Student: The target is ytfP, a gamma-glutamylcyclotransferase family protein, and the binder is an antibody Fv.

Target sequence: MRIFVYGSLRTKQGNSHWMTNALLLGEYSIDNYQLYSLGHYPGAVPGNGTVHGEVYRIDNATLAELDALRTRGGEYARQLIQTPYGSAWMYVYQRPVEGLTLIESGNWLDRDQY

Starting binder: VH: QVQLQESGPGLVKPSETLSLTCTVSGFSVSKAELHWVRQAPGKGLEWLGVIYSLGFTDYNTPFTSRLTISVDTSKNQFSLKLSSVTAADTAVYYCARNQGDAFDHWGQGTLVTVSS VL: EIVLTQSPDFQSVTPKEKVTITCRASQSVYNVLHWYQQKPDQSPKLLIKHASELHSGIPSRFSGSGSGTDFTLTINSLEAEDAATYYCQQSFDTPLTFGQGTKLEIK

A model of the two together, with the target as the first chain:
């Protein structure tokens, strides 16, 4: 199975160690999402924008660990999206974004500019 | 126009290595997800493995010790090597492009017979 | 490994009839299931992707439905040229797997 990651799980980001056994398939930018900063990690929500990320192939054990990390308390929910590399899971932020910093570029790597 | 074409020996002796090449036109092998699929005579389709655009491979479990898929970007080709073949490896071998999730283009297939 | 089981294995059909072929997955593949047609001595041809998306150039008499574990390929008005073997295939997870095939013959 595949996962689209757009924040701390990306290559050389703060949580990339969870992806040690994952295979990078390539980069992808998904339309109709906006990226907000939650501080140490981002949240993507539906909206008029583009979110930049990476697609990995993962195993079931890795997916279960990421679910435990990301879906606790209903903060994120998994959604299946289509990418050029095939269908992939995306963690979509479920909480209100009012008052959060919008990362207009859609790229978490640009977060220090906002 | 996207095209894929298999080539290689139609006859291979038991215990030897089956070697096939897929020649591709209309796209670059370095930017595609490329698969091998086989079909034993009168049987169904069996997925063998894939090479991803970044060069990683994934092989179906029965073949992990015998199968190698590789790419030659200078010739726009990718290849299959299956070692230690037996009569059970007799099949039509297809190369195919995966676009997104589905096999949208297939080669015409080449029959490989494993026989003494 | 995700097993795909097709039904029926074989069906003899009359032109202009509606034909239904089913595919059942051993676990959910969501909508990541595809249908192929294969005529004798030919390579497979993509008909339907993601359960219900008609592939470019495929006649509209072909349609697909379903999600999760239960999927259906429908030919609304069978033509003689539709005599072939039909395969479902999942690409939700590796290894990629095919159903065993459903052979349609014309009466």
């Amino acid at each position: 199975m595949r996962i689209f990651v757009y924040g701390s799980l990306r290559t050389k980001q703060g949580n990339s160690h969870w992806m040690t056994n994952a295979l990078l398939l390539g980069e992808y930018s998904i339309d109709n999402y906006q990226l907000y900063s939650l501080g140490h990690y981002p949240g993507a929500v539906p909206g008029n924008g583009t979110v930049h990320g990476e697609v990995y192939r993962i195993d079931n054990a890795t997916l279960a660990e990421l679910d435990a990390l990301r879906t606790r308390g209903g903060e994120y929910a998994r959604q299946l999206i289509q990418t050029p590399y095939g269908s992939a899971w995306m963690y979509v932020y479920q909480r209100p974004v009012e008052g959060l910093t919008l990362i207009e570029s859609g790229n978490w790597l640009d977060r220090d500019q906002y | 126009q996207v095209q894929l074409q298999e080539s290689g020996p139609g006859l291979v002796k038991p215990s030897e290595t089956l070697s096939l090449t897929c020649t591709v036109s209309g796209f670059s092998v370095s930017k595609a997800e490329l698969h091998w699929v086989r079909q034993a005579p009168g049987k169904g389709l069996e997925w063998l493995g894939v090479i991803y655009s970044l060069g990683f491979t994934d092989y179906n479990t029965p073949f992990t010790s015998r199968l190698t898929i590789s790419v030659d970007t200078s010739k726009n080709q990718f290849s299959l090597k299956l070692s230690s073949v037996t009569a059970a490896d007799t099949a039509v071998y297809y190369c195919a492009r995966n676009q997104g999730d589905a096999f949208d283009h297939w080669g015409q297939g080449t029959l490989v017979t494993v026989s003494s | 490994e995700i097993v795909l089981t097709q039904s029926p294995d074989f069906q003899s059909v009359t032109p202009k009839e509606k034909v239904t072929i089913t595919c059942r997955a051993s676990q959910s593949v969501y909508n990541v299931l595809h249908w192929y047609q294969q005529k004798p001595d030919q390579s497979p041809k993509l008909l339907i992707k993601h359960a219900s998306e008609l592939h470019s150039g495929i006649p509209s008499r072909f349609s697909g439905s379903g999600s999760g574990t239960d999927f259906t390929l429908t030919i609304n008005s069978l033509e003689a040229e539709d005599a072939a073997t039909y395969y479902c295939q999942q690409s939700f997870d590796t290894p990629l797997t095919f159903g065993q095939g459903t052979k349609l013959e014309i009466k």

Where do they meet?

Tutor: The site is mostly strands, including target M1, R2, L23 to L25, R57, L80, Q82, S87 and W89, plus the loop from T83 to G86. I call binder residues heavy or light, numbered sequentially along each chain. All structures and binding effects here are computed, and none is tested by experiment.

Student: In the first round, would light F92Y loosen the grip on the target?

Tutor: No, the predicted grip tightens greatly, making this the best design so far. The phenylalanine in CDR-L3 rests against target W89. Tyrosine keeps that contact, adds a hydrogen bond to W89 and also reaches target M1. Its hydroxyl probably supplies a polar anchor without sacrificing the ring's fit.

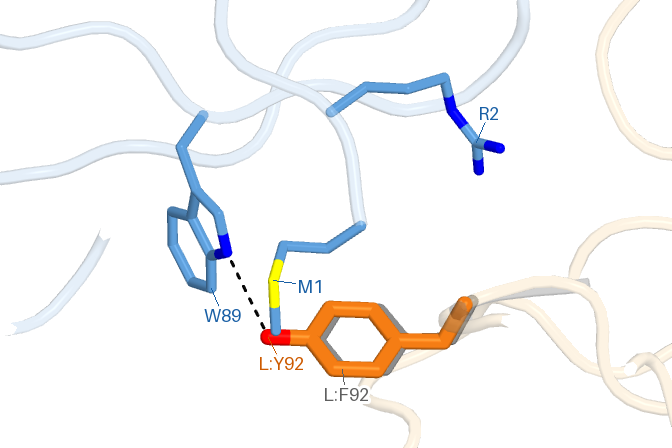
Light F92Y, with the old side chain gray, the new one orange, and target M1, R2 and W89 blue. Throughout, dashed lines are the polar contacts of just the one model drawn; the text follows the consensus of the predictions, so the two can differ.

Student: With F92Y carried forward, which way does light Y30I shift affinity?

Tutor: Sharply downward, by prediction. This CDR-L1 tyrosine lies against target L80 and W89, and with isoleucine the binder has no reliably modeled placement. Hydrophobicity alone seems insufficient, perhaps because a short, branched chain cannot cover both residues.

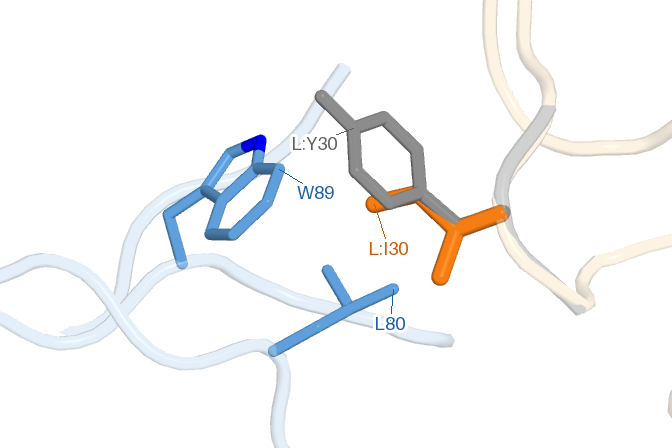
Light Y30I laid onto the earlier design's pose, with target L80 and W89.

Student: Should light S91Q bind worse than the best design so far?

Tutor: Yes, it is expected to bind far worse. Both residues at this CDR-L3 position make a backbone hydrogen bond to target R2, so the contacts don't explain the loss. Glutamine may simply be too bulky here.

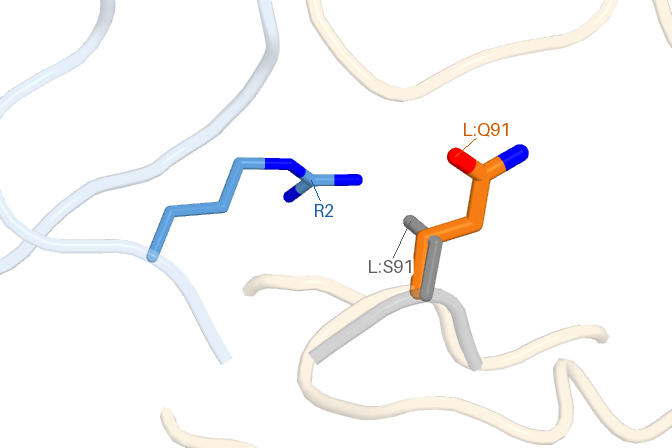
Light S91Q beside target R2.

Student: Imagine changing only heavy Y52 to lysine. How would Y52K compare?

Tutor: Its computed affinity is much lower. The CDR-H2 tyrosine sits against target L25 and R57, while the lysine variant's pose is uncertain. Losing the ring probably matters, and a positive charge near R57 may add to the cost.

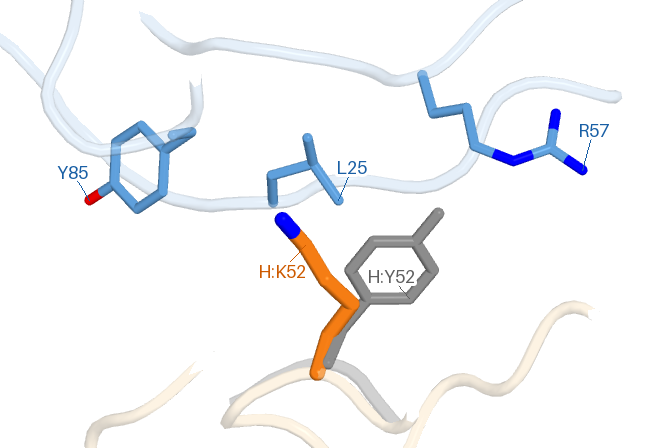
Heavy Y52K laid onto the earlier design's pose, with target L25, R57 and Y85.

Student: Is heavy G100T a weaker or stronger partner?

Tutor: Much weaker, the predictions suggest. In the best design so far, this CDR-H3 glycine makes a backbone-to-backbone hydrogen bond with target P84, though in the starting design its partner is target G86. Threonine leaves no dependable pose. The close approach may need glycine's small size or flexibility.

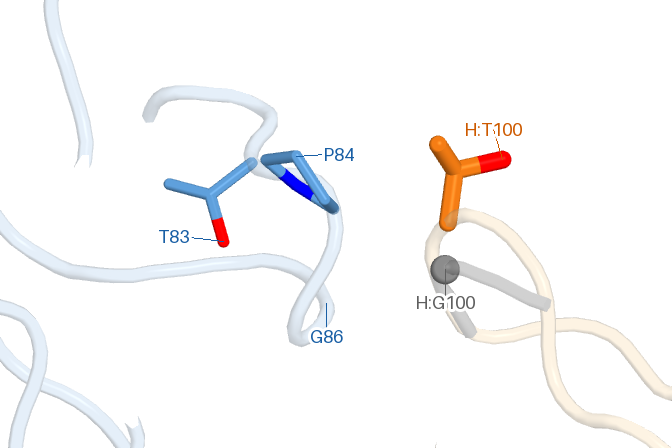
Heavy G100T with target T83, P84 and G86.

Student: Would heavy Y52Q lose grip?

Tutor: Yes, the modeled grip loosens greatly. Glutamine only grazes target L25 and R57, where tyrosine packs, and nearby heavy L54 loses its contact with target L24. Since glutamine is neutral, charge alone is unlikely to explain the lysine result.

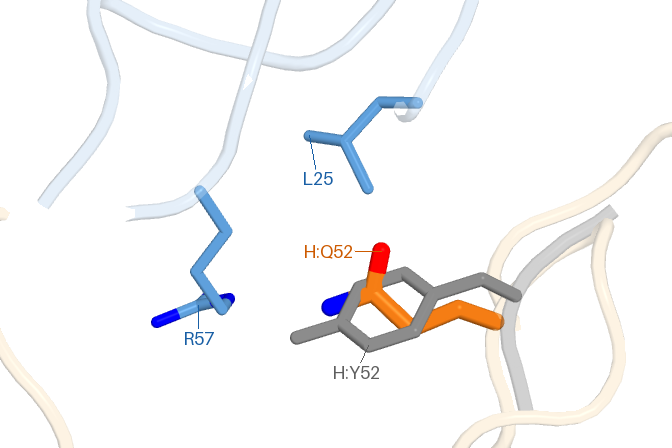
Heavy Y52Q with target L25 and R57.

Student: In which direction does light V32T move affinity?

Tutor: Predicted affinity drops steeply. The CDR-L1 valine fits against target S87, whereas threonine merely brushes S87 and target L80. The two side chains have similar shapes, so trading a methyl for a hydroxyl probably puts a polar group where a nonpolar one fits better.

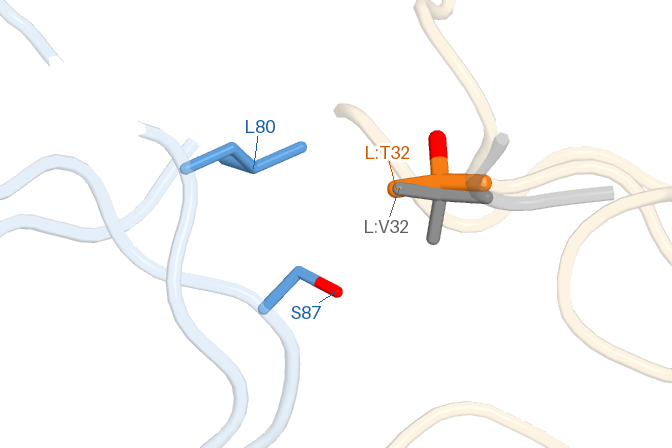
Light V32T with target L80 and S87.

Student: Should heavy Y52D bind worse than the best design so far?

Tutor: Yes, far worse in the predictions. Tyrosine's packing against target L25 and R57 gives way to an unresolved pose. Aspartate might look like a partner for that arginine, but an opposite charge apparently cannot replace the ring's broad surface.

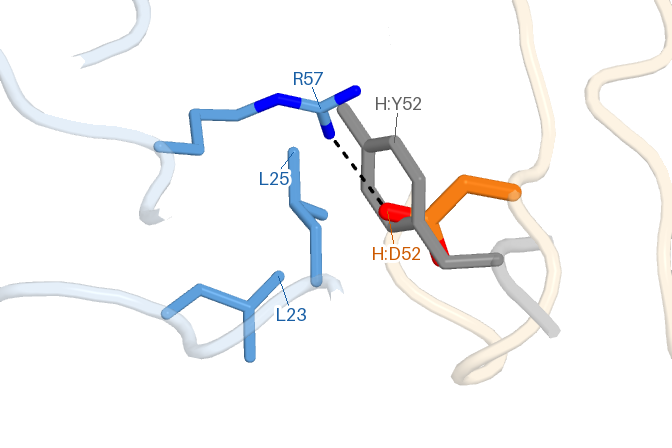
Heavy Y52D with target L23, L25 and R57.

Student: Suppose the only mutation is light S91G. How does affinity compare?

Tutor: It is predicted to be lower, a smaller loss than with glutamine. The backbone hydrogen bond to target R2 again survives, leaving the cause unclear. Serine may be small enough to fit while keeping the loop steadier than glycine does.

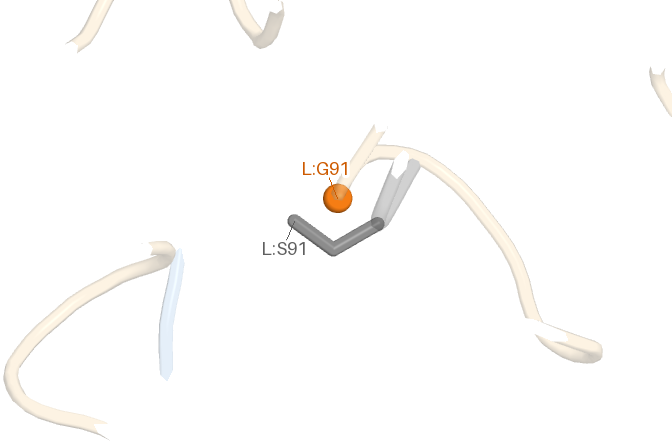
Light S91G, with no target residue close enough to be drawn.

Student: Does light H50L make a weaker or stronger partner?

Tutor: Weaker, as modeled. The CDR-L2 histidine leans on target Q82, while leucine makes only glancing contact with Q82 and target S87. A flat, polar ring plausibly suits the glutamine better than a branched hydrocarbon does.

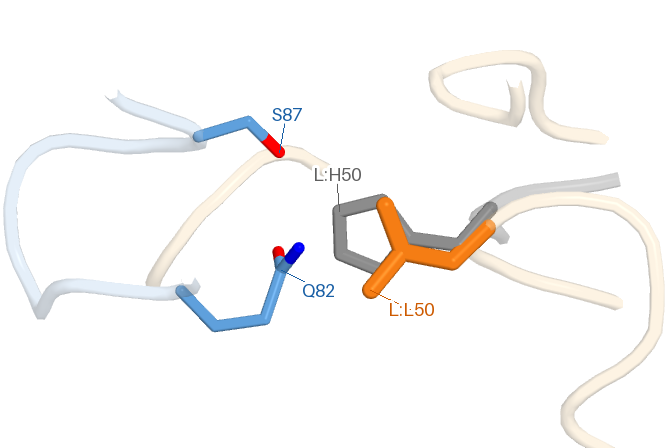
Light H50L with target Q82 and S87.

Student: If light Y30R were made, would its hold slacken?

Tutor: Yes, its hold is expected to slacken greatly. With the tyrosine gone from target L80 and W89, the binder cannot be placed with confidence. Arginine offers length and isoleucine offers hydrophobicity, yet neither substitutes, which suggests this patch prefers an aromatic ring.

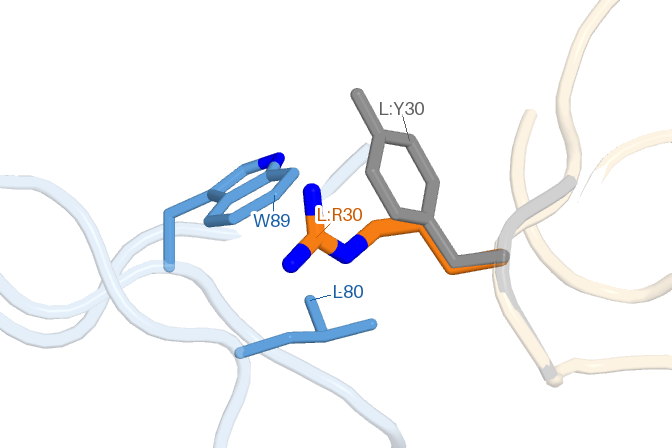
Light Y30R laid onto the earlier design's pose, with target L80 and W89.

Student: Which way do you expect light H50N to shift affinity?

Tutor: Far downward, by prediction. Histidine contacts target Q82, but the asparagine variant has no trustworthy pose. Polarity alone seems inadequate, and together with leucine this points to the shape of histidine's ring.

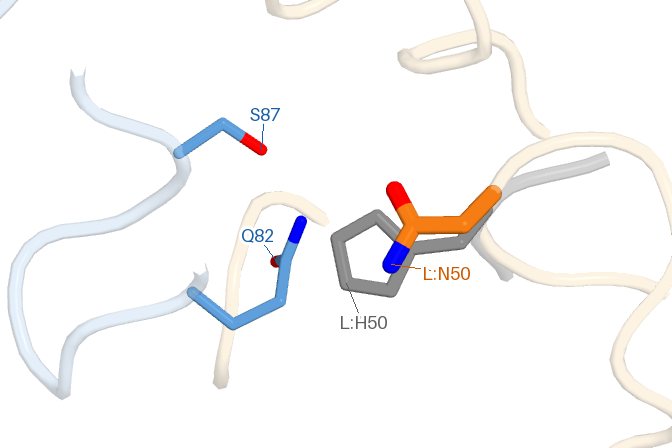
Light H50N with target Q82 and S87.

Student: Should light Y92D bind worse than the best design so far?

Tutor: Yes, computed binding is far worse. The mutation removes the ring that touches target M1 and W89 and the hydroxyl that bonds to W89, and the pose becomes uncertain. A short, charged side chain is probably a poor match for those largely nonpolar neighbors.

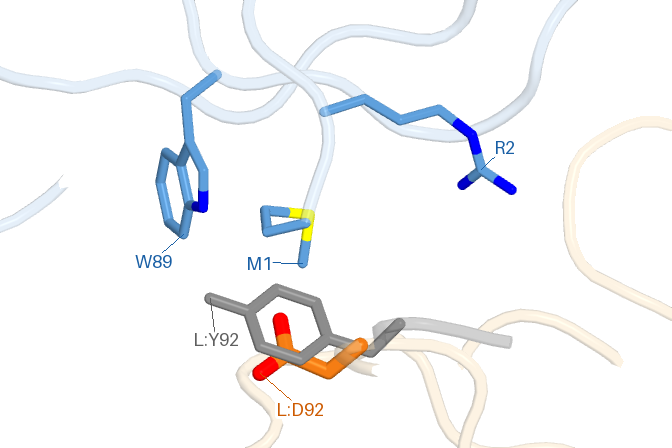
Light Y92D with target M1, R2 and W89.

Student: Picture a version differing only by heavy G100L. How does it compare?

Tutor: Its predicted affinity is much lower. Glycine bonds to the backbone of target P84, whereas leucine, like threonine, yields no convincing placement. A polar and a nonpolar replacement both fare badly, so the limit is probably space or backbone geometry.

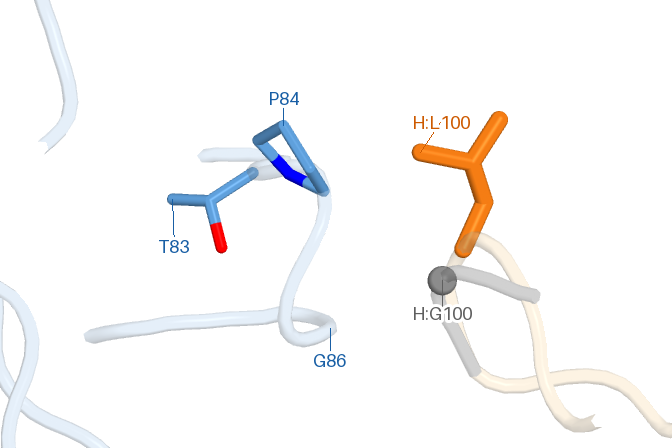
Heavy G100L with target T83, P84 and G86.

Student: Is heavy E33I a weaker or stronger partner?

Tutor: Stronger, the predictions indicate, and it joins light F92Y in the best design so far. The CDR-H1 glutamate hardly reaches target Y85, while isoleucine packs against it. A nonpolar side chain likely suits that ring and avoids burying a charge. Elsewhere, light Y92 gains a backbone hydrogen bond to target R2.

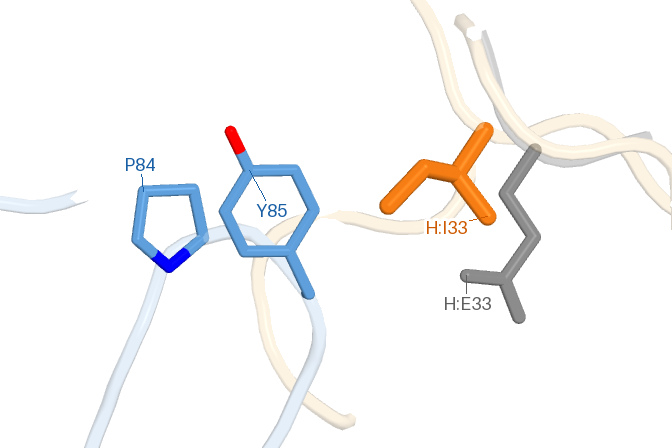
Heavy E33I with target P84 and Y85.

Student: On that design, would light Y92V lose grip?

Tutor: Yes, the modeled grip loosens, so tyrosine stays. Valine keeps the backbone hydrogen bond to target R2 but loses both the packing and the hydrogen bond with target W89. That supports a role for the tyrosine side chain itself.

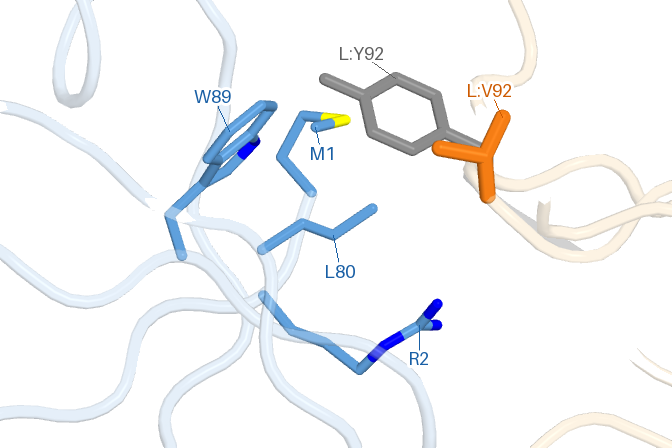
Light Y92V with target M1, R2, L80 and W89.

Student: Which way does heavy F56G shift affinity?

Tutor: Upward, by prediction, so it is carried forward. The CDR-H2 phenylalanine rests on target L23, which glycine scarcely meets, but heavy Y52 now packs against L23. Removing one ring may let its neighbor settle differently, so a lost contact need not be a net loss.

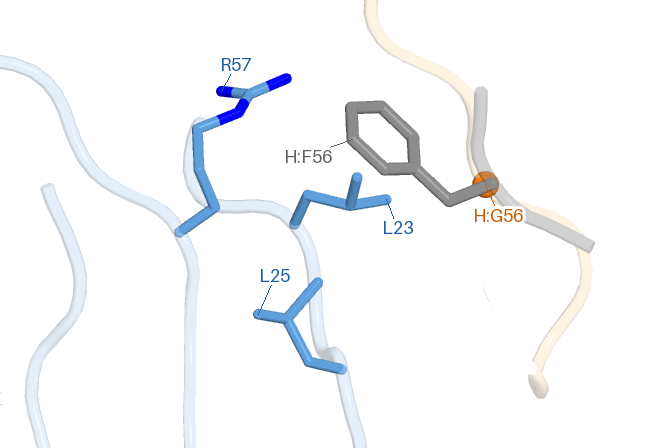
Heavy F56G with target L23, L25 and R57.

Student: Which design is best overall?

Tutor: The one combining light F92Y, heavy E33I and heavy F56G. It is predicted to bind far better than the start, and its interface is modeled with confidence.

Final binder: VH: QVQLQESGPGLVKPSETLSLTCTVSGFSVSKAILHWVRQAPGKGLEWLGVIYSLGGTDYNTPFTSRLTISVDTSKNQFSLKLSSVTAADTAVYYCARNQGDAFDHWGQGTLVTVSS VL: EIVLTQSPDFQSVTPKEKVTITCRASQSVYNVLHWYQQKPDQSPKLLIKHASELHSGIPSRFSGSGSGTDFTLTINSLEAEDAATYYCQQSYDTPLTFGQGTKLEIK

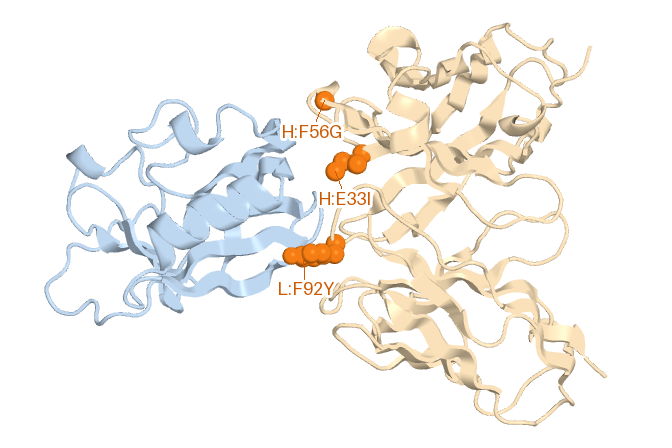
The whole final complex, with the target pale blue, the binder pale orange and the side chains that differ from the start as orange spheres.

Student: So what does this target want from a binder?

Tutor: The predictions favor tyrosines on its nonpolar patches: light Y30 against target L80 and W89, light Y92 against target M1 and W89 with a hydrogen bond to the latter, and heavy Y52 against target L23 and L25. They also favor nonpolar heavy I33 at target Y85, nonpolar light V32 at target S87, and the ring of light H50 at target Q82. Small residues do best elsewhere, with glycine at heavy 56 and 100 and serine at light 91.

In the modeled interface, heavy D58 and D101 form salt bridges with target R57 and R2 respectively, and heavy D101 also hydrogen-bonds to target S87. Heavy L54 covers target L24 and L25, and light D93 bonds to the backbone of target M1. No round varies these positions, so their preferences remain open.

The predictions argue against replacing the rings at light 30, 50 and 92 or heavy 52 with nonaromatic side chains, making light 32 polar, or adding bulk at heavy 100 or light 91.